The target was (S)-ureidoglycine aminohydrolase cupin domain-containing protein from Prochlorococcus.

Target sequence: MKVLISSPCSASVIIQYGIKSWPIWECEPSKFQWNYPDKEICLIIEGQAKINTQNGDIYVIKAGDLVEFPAGLNCEWEVTKTIKKHYRLGS

Starting nanobody, numbered sequentially along the chain: EVQLAESGGGLVEPGGSLRLSCAASGRTSGIQVMGWGRQAPGKQRELVATINSGGYTSYVDSVKGRFTISRDNAKNTVYLQMNSLKPEDTAVYYCNAKVEDSDGYMRQSWGQGTQVTVSS

Here is the predicted structure of the unmutated complex.
Amino acid sequence: MKVLISSPCSASVIIQYGIKSWPIWECEPSKFQWNYPDKEICLIIEGQAKINTQNGDIYVIKAGDLVEFPAGLNCEWEVTKTIKKHYRLGS
Amino acid sequence: EVQLAESGGGLVEPGGSLRLSCAASGRTSGIQVMGWGRQAPGKQRELVATINSGGYTSYVDSVKGRFTISRDNAKNTVYLQMNSLKPEDTAVYYCNAKVEDSDGYMRQSWGQGTQVTVSS
């Protein structure tokens, strides 16, 4: 089970998926455990975070990245710069 | 909407202890993470301790080993036990809830804050 990252997300993908119409979420610097009961796809607008998954994989995500968190993922978020993202939950 | 009510702040000497409580009410069924943030004067607010719905906790390095977050089994109240307090722990402490609604939206709620002052 893997986090998928497109870095940077292409402009054509942003337009094709209508990402700019997705809701926005912000998160200040923090550490927290997150369980993904459903898939999340998000475009990072601002900030940076480290994602440490249960199986020991580490991902750094930053502004410009399109990130997919698969359903069933458990991870620790470490937000190092305030995150702002467009996101969509579910399939 | 989730409403959060904090209590337990106060003035304490270095090396002392304090216990904060936060009661959540309203639409609590979607809460995935609860936690405690703090904001010192002139600083960005940071979430220092969290507990998720499965009971897993996370701490920032500056509080690890000194602070313990816990949750009432009823899922509506969290506590922060703060031991070995230092002057740099002085801040307004805010309860936080991260919510995933069944309608596919993510939300955060913050409480009004409770002052913790650590000074000699």
């Amino acid at each position: 089970m893997k986090v998928l990252i497109s870095s940077p997300c292409s402009a054509s993908v942003i337009i094709q998926y209508g990402i700019k119409s997705w809701p926005i979420w912000e998160c200040e610097p923090s550490k927290f455990q997150w369980n993904y009961p459903d898939k999340e796809i998000c475009l990072i607008i601002e900030g940076q975070a480290k994602i440490n998954t249960q199986n020991g994989d580490i991902y750094v995500i930053k502004a410009g990245d399109l990130v997919e968190f698969p359903a069933g993922l458990n991870c620790e978020w470490e937000v190092t710069k305030t995150i702002k993202k467009h996101y969509r939950l579910g399939s | 909407e989730v409403q959060l009510a904090e209590s337990g702040g106060g003035l304490v000497e270095p090396g002392g202890s304090l216990r904060l409580s936060c009661a959540a009410s309203g639409r609590t069924s979607g809460i995935q993470v609860m936690g405690w943030g703090r904001q010192a004067p002139g600083k960005q607010r940071e979430l220092v301790a969290t507990i998720n719905s499965g009971g897993y906790t996370s701490y920032v390095d500056s509080v690890k080993g000194r602070f313990t977050i816990s949750r009432d089994n009823a899922k509506n109240t969290v506590y922060l036990q703060m031991n070995s307090l230092k002057p740099e722990d002085t801040a307004v402490y805010y309860c936080n809830a991260k919510v995933e609604d069944s309608d596919g939206y993510m939300r955060q709620s913050w409480g009004q804050g409770t002052q913790v002052t650590v000074s000699s």

All structures and binding effects described here were computed, and however reasonable they look, none was measured.

## Step 1: V33I and Y105H

In the binder's CDR1, Val33 rested against the target's Phe32 and Trp34, while Tyr105 in CDR3 touched the target's Pro23. The predicted effect of editing both was negative. The variant had no reliable placement on the target, leaving the cause unclear. The starting design remained the parent sequence, the best so far.

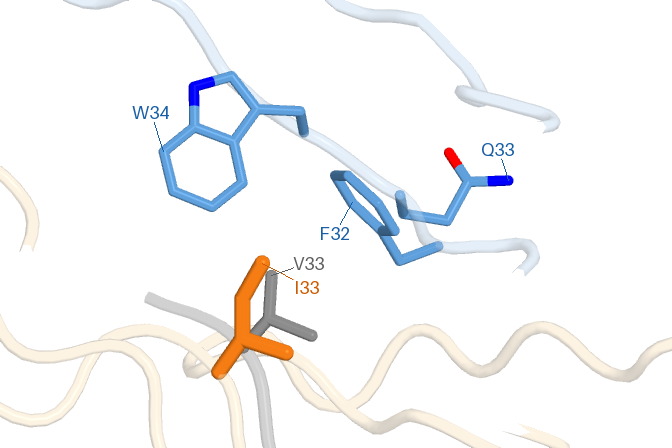
V33I beside target Phe32, Gln33 and Trp34, with the old side chain gray, the new one orange and target residues blue. These views use one predicted model apiece and draw its polar contacts as dashes; the description keeps to bonds found in a majority of the models.

## Step 2: N52S

The binder's Asn52, in CDR2, lay against the target's Gln33. Computed binding went down with serine, and the edit was dropped. No dependable bound structure emerged, but serine may have been too short to preserve the contact.

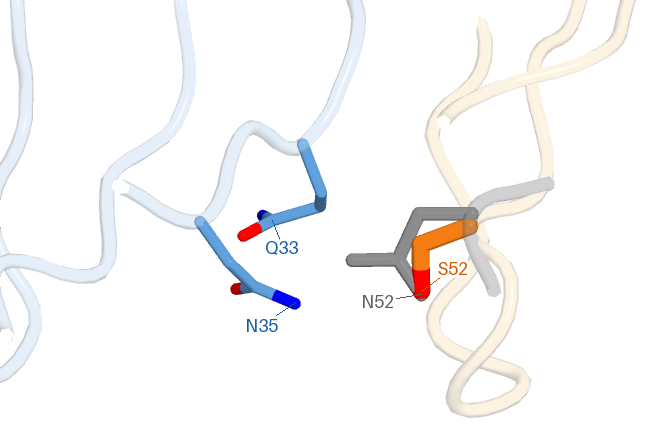
N52S overlaid on the parent's pose, near target Gln33 and Asn35.

## Step 3: T57H, S58M and Y59D

Of these CDR2 residues, Ser58 touched the target's Lys31 and hydrogen-bonded to its Glu76. Thr57 and Tyr59 only grazed the target's Gln33 and Lys31, respectively. The variant came out far behind in the prediction and was discarded. Its position was uncertain. Losing the serine hydroxyl was one possible cause among three simultaneous edits.

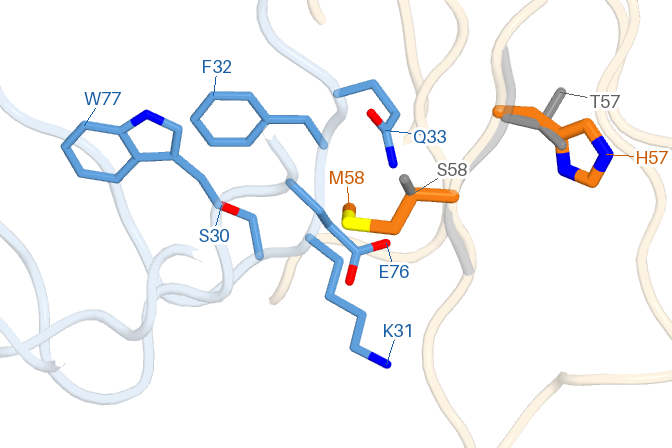
S58M and T57H overlaid on the parent's pose, near target Lys31, Gln33 and Glu76.

## Step 4: Q32M and Q108F

The binder's Gln32, in CDR1, contacted the target's Trp34 and Asn35 and hydrogen-bonded to the Asn35 backbone. Gln108, in CDR3, bonded to the backbone of the target's Glu26. The pair was predicted to weaken binding sharply and was not kept. No clear binding mode remained, perhaps because neither hydrophobic replacement could supply an amide's hydrogen bonds.

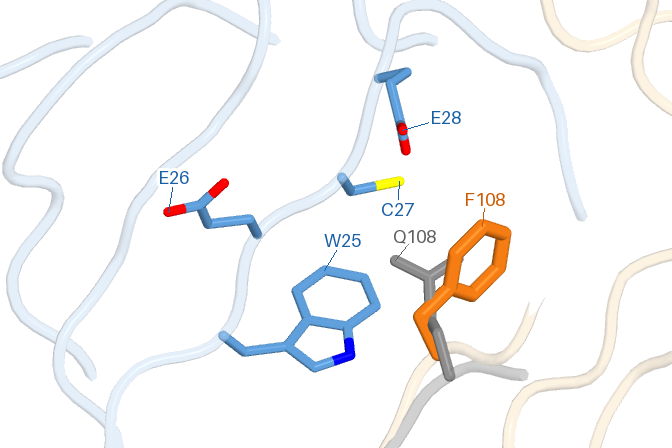
Q108F overlaid on the parent's pose, near target Trp25, Glu26 and Cys27.

## Step 5: G54N, E100P and Q108K

Gly54 in CDR2 had no lasting target contact. In CDR3, Glu100 touched the target's Leu89 near the like-charged Asp38, and Gln108 bonded to the target's Glu26 backbone. Computed binding fell steeply, so the parent sequence stood. The complex was poorly defined. Proline may have distorted CDR3, outweighing any relief from charge repulsion, though the other edits could also have been responsible.

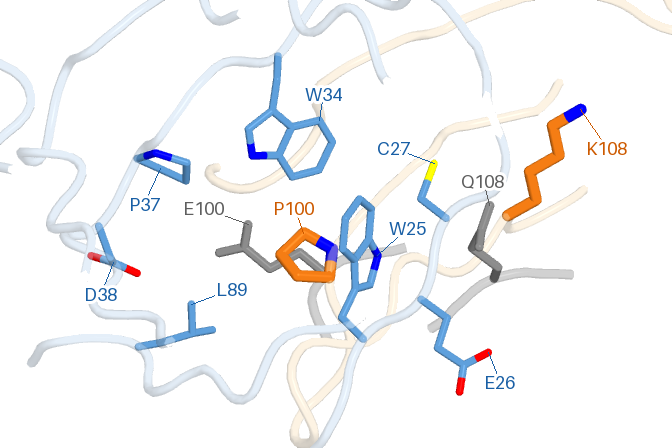
E100P and Q108K near target Glu26, Asp38 and Leu89.

## Step 6: Q32N, Y56W and Y59K

The binder's Gln32 met the target's Trp34 and Asn35. In CDR2, Tyr56 leaned on the target's Gln33, and Tyr59 brushed its Lys31. The predicted effect was strongly negative, and none of the edits was retained. With no trustworthy placement, a shorter amide, a larger ring and a positive charge near Lys31 were all possible explanations.

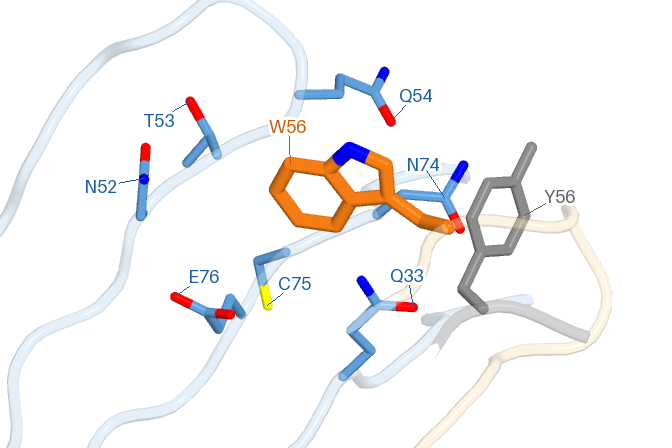
Y56W near target Gln33, Asn74 and Glu76.

## Step 7: G104W

Gly104 in CDR3 made only marginal contact with the target's Tyr87 and Leu89. Tryptophan came out far behind in the prediction and was set aside. The variant found no settled position, so perhaps this loop could not accommodate the large ring or the loss of glycine's flexibility.

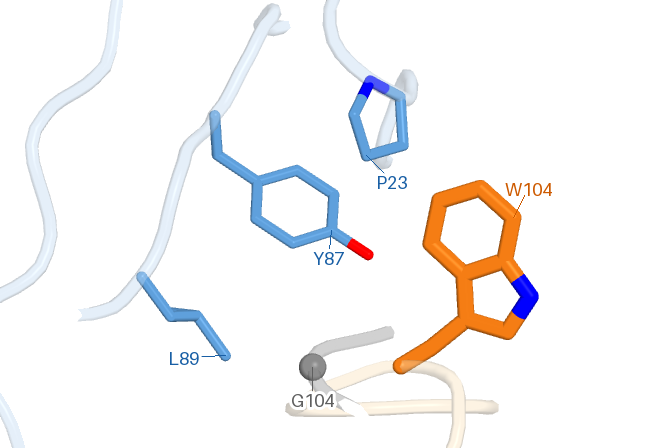
G104W near target Pro23, Tyr87 and Leu89.

## Step 8: Y56L, K98M and Y105H

The binder's Tyr56 touched the target's Gln33, and Tyr105 touched its Pro23. Lys98, in CDR3, lay against the target's Trp25, Phe32 and Trp34. Computed binding went up greatly, and this variant became the parent sequence.

Leu56 and His105 kept their predecessors' contacts, while Met98 retained Phe32 and Trp34 but lost Trp25. The binder's Ser58 gained a hydrogen bond to the target's Gln33, and framework Lys64 no longer sat close to the target's like-charged Lys31. Methionine plausibly suited the aromatic patch by offering a flexible chain with no charge to bury, although its contribution was not isolated.

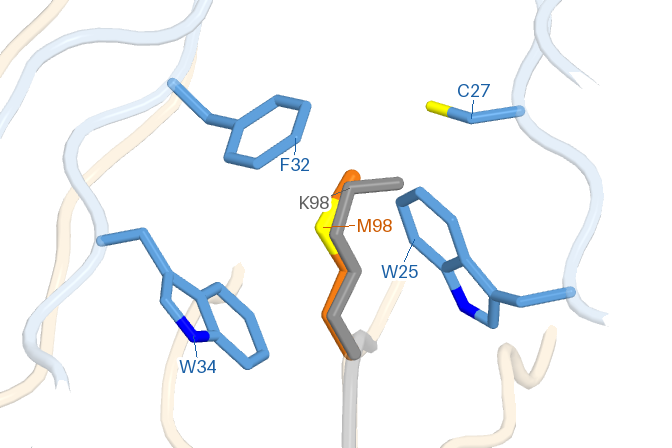
K98M near target Trp25, Phe32 and Trp34.

## Step 9: V33I and G104W

The binder's Val33 sat on the target's Phe32 and Trp34, and Gly104 skimmed its Tyr87 and Leu89. Enlarging both was predicted to weaken binding greatly, and the parent sequence was unchanged. The binding mode was unresolved. Each edit had already appeared in a losing variant, so either could have been responsible.

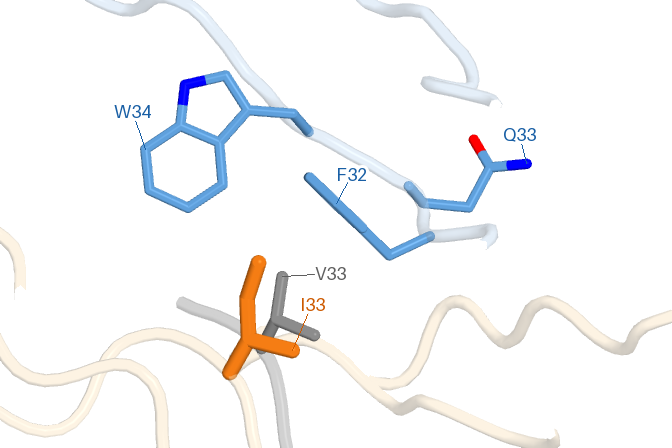
V33I near target Phe32, Gln33 and Trp34.

## Step 10: T50S, N52D and S58G

In CDR2, Thr50 bonded to the target's Lys31 backbone and touched its Phe32. Asn52 met the target's Gln33, and Ser58 touched its Lys31 and bonded to its Gln33 and Glu76. The variant fell far behind in the prediction and was dropped. It could not be placed reliably. Removing a methyl group and a hydroxyl while adding a charge may have undermined the fit along this target strand.

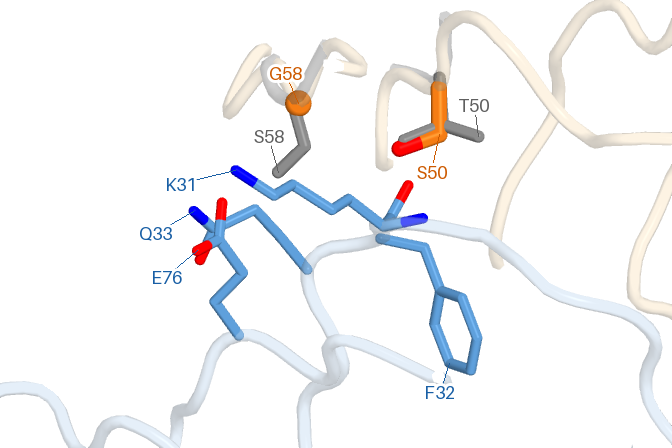
S58G and T50S overlaid on the parent's pose, near target Lys31, Phe32, Gln33 and Glu76.

## Step 11: V33I and Y59T

The binder's Val33 contacted the target's Phe32 and Trp34, whereas Tyr59 scarcely reached its Lys31. The predicted effect was heavily negative, and both edits were discarded. No convincing complex formed. Isoleucine at 33 had now lost with different partners, suggesting little spare room against the aromatic rings, though it was never tested alone.

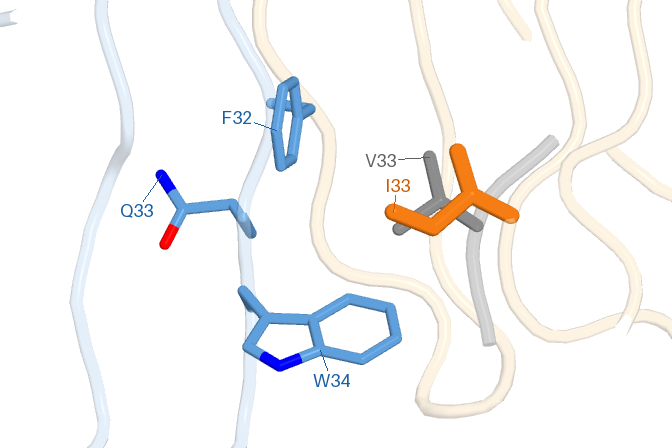
V33I against target Phe32, Gln33 and Trp34.

## Step 12: V99I and E100L

In CDR3, Val99 had no consistent target contact, and Glu100 touched the target's Leu89 close to its Asp38. The pair was predicted to strengthen binding greatly and entered the parent sequence.

Leu100 kept the Leu89 contact without the charge repulsion, and Ile99 remained clear of the target. The binder's Met106 lost its own contact with Leu89. Replacing an acid with a hydrophobic side chain was the likelier source of the gain, but Ile99 could have helped by shaping the loop.

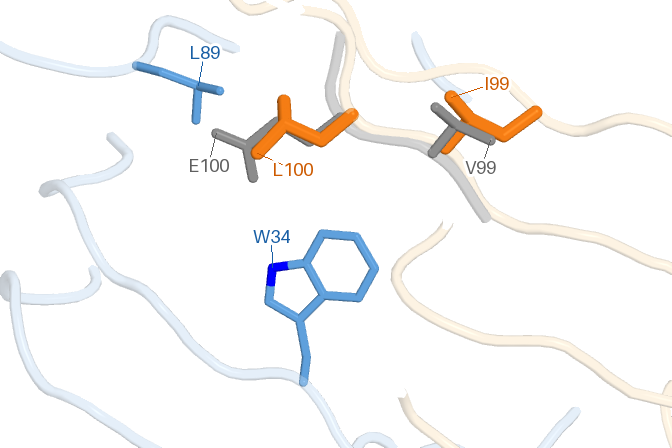
E100L and V99I near target Trp34 and Leu89.

## Step 13: M98W

The binder's Met98 nestled against the target's Phe32 and Trp34. Computed binding dropped sharply with tryptophan, so methionine stayed. The variant lacked a well-defined position, probably because a rigid double ring was too bulky for a site that had accommodated the flexible lysine and methionine.

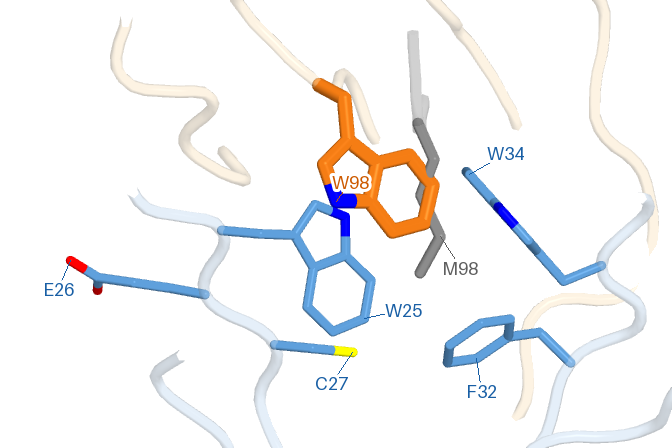
M98W near target Trp25, Phe32 and Trp34.

## Step 14: G104W

The binder's Gly104 was still only just within reach of the target's Tyr87 and Leu89. Tryptophan came out ahead in the prediction and was carried forward.

Trp104 lay against the target's Pro37 and Leu89. The binder's Leu100 also reached Pro37, Gln108 picked up the target's Trp25, and Val33 firmed up its contact with the target's Phe32. The same edit had lost in steps 7 and 9, when position 100 was glutamate. Leu100 may have given the ring a hydrophobic neighbor, although other differences between these sequences could also have mattered.

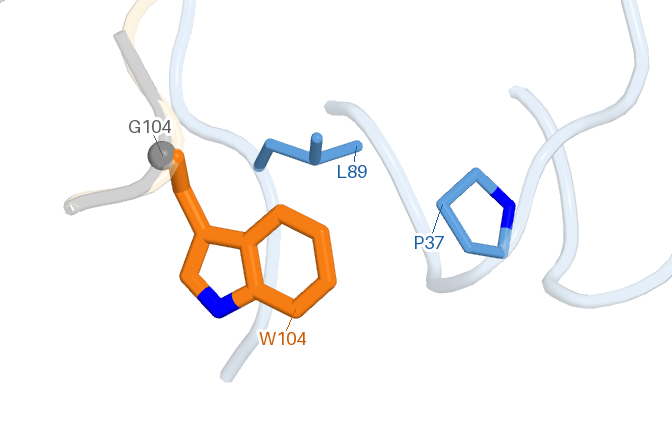
G104W beside target Pro37 and Leu89.

## Step 15: L56Y, T57G and S58Q

In CDR2, Leu56 rested on the target's Gln33, which Thr57 only brushed. Ser58 touched the target's Lys31 and bonded to its Gln33 and Glu76. The predicted effect was strongly negative, leaving the parent sequence in place. No firm placement was found. Since tyrosine at 56 had fitted in the starting design, a loosened backbone at 57 or an overlong side chain at 58 seemed likelier causes.

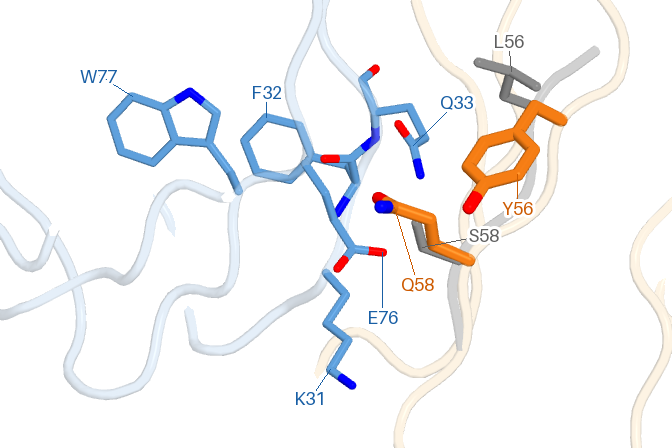
S58Q and L56Y overlaid on the parent's pose, near target Lys31, Gln33 and Glu76.

## Step 16: T50Y and L100I

The binder's Thr50 bonded to the target's Lys31 backbone and touched its Phe32, while Leu100 covered its Pro37 and Leu89. Computed binding went far down, and neither edit was kept. The orientation on the target was uncertain. Tyrosine may have been too large for threonine's close backbone contact, and isoleucine's different branching could also have interfered.

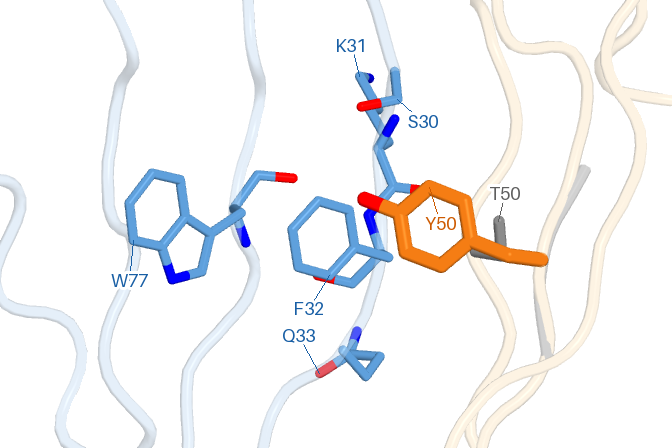
T50Y overlaid on the parent's pose, near target Ser30, Lys31 and Phe32.

## Step 17: S58N and W104G

The binder's Ser58 touched the target's Lys31 and bonded to its Gln33 and Glu76, and Trp104 sat on its Pro37 and Leu89. These edits were predicted to weaken binding severely and were dropped. No credible bound arrangement remained. Apart from Asn58, this was the design from step 12, which had a defined position, so even a small amide appeared to be a poor substitute for serine.

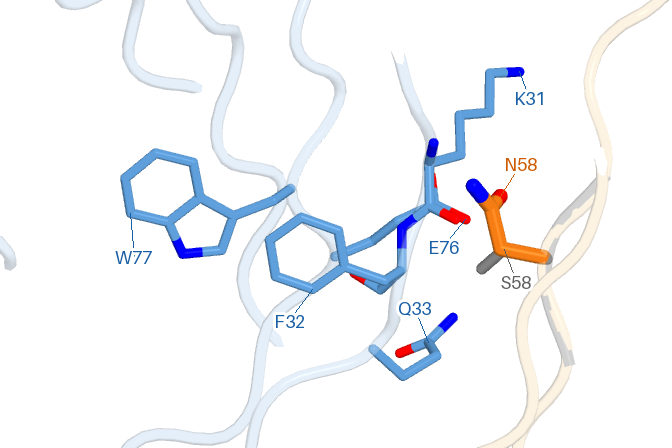
S58N overlaid on the parent's pose, near target Lys31, Gln33 and Glu76.

## Step 18: Q32I, W104H and R107M

The binder's Gln32 by now contacted only the target's Trp34. Trp104 touched the target's Pro37 and Leu89, and Arg107 in CDR3 grazed its Trp25. The variant came out behind in the prediction and was not adopted.

Ile32 kept Trp34 and Met107 stayed marginal, but His104 reached only Leu89. The contacts that the binder's Val33, Leu100 and Gln108 had gained in step 14 also disappeared. The smaller ring probably covered the patch less well, though the edits were not separated.

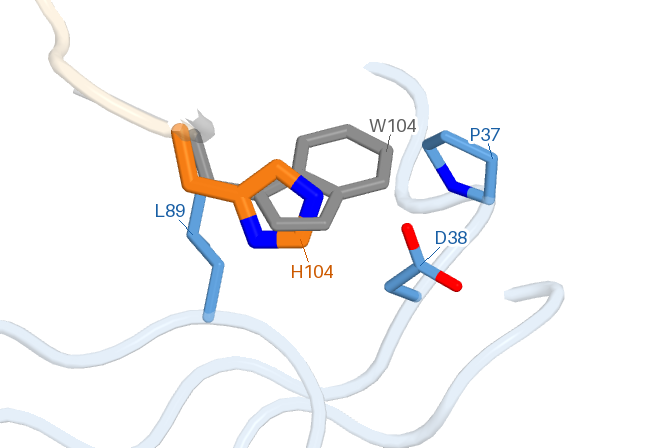
W104H near target Pro37, Asp38 and Leu89.

## What the predictions favored for this target

The best design came from step 14 and was far ahead of the start in predicted binding, with a confidently modelled interface. It carried Y56L, K98M, V99I, E100L, G104W and Y105H.

Final sequence: EVQLAESGGGLVEPGGSLRLSCAASGRTSGIQVMGWGRQAPGKQRELVATINSGGLTSYVDSVKGRFTISRDNAKNTVYLQMNSLKPEDTAVYYCNAMILDSDWHMRQSWGQGTQVTVSS

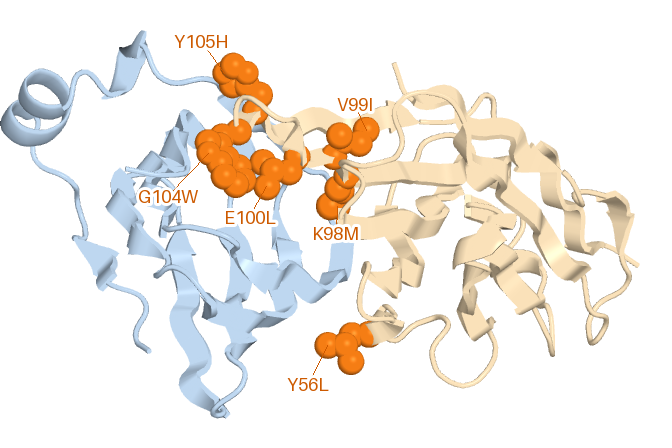
The final complex, with the target pale blue, the binder pale orange and side chains that differ from the start as orange spheres.

The predictions favored hydrophobic CDR3 side chains of the right size: flexible Met98 on the target's Phe32, and Leu100 with Trp104 over its Pro37 and Leu89. Tryptophan at 104 helped only after the surrounding loop had changed. The binder's Met106 covered the target's Trp25, Trp34 and Tyr87, His105 met its Pro23, and Gln108 touched its Trp25 and bonded to its Glu26 backbone. In CDR1, Gln32 lay on the target's Trp34 and compact Val33 on its Phe32 and Trp34.

Along the target strand from Lys31 to Asn35, the predictions favored small polar CDR2 residues. Thr50 bonded to the Lys31 backbone, Asn52 to Asn35, and Ser58 to Gln33 and Glu76, with Leu56 resting on Gln33. The framework contributed contacts that no edit tested directly: salt bridges from Arg45 and Asp61 to the target's Glu28 and Lys31, and hydrogen bonds from Gln44 to its Thr82 and from the Leu47 backbone to its Pro29.

The clearest things to avoid were tryptophan at binder position 98, serine at 52 and asparagine at 58. Evidence from combined edits also argued against a charge at 98, an acid at 100, isoleucine at 33 and replacing Thr50, Ser58, Tyr59 or Gln108.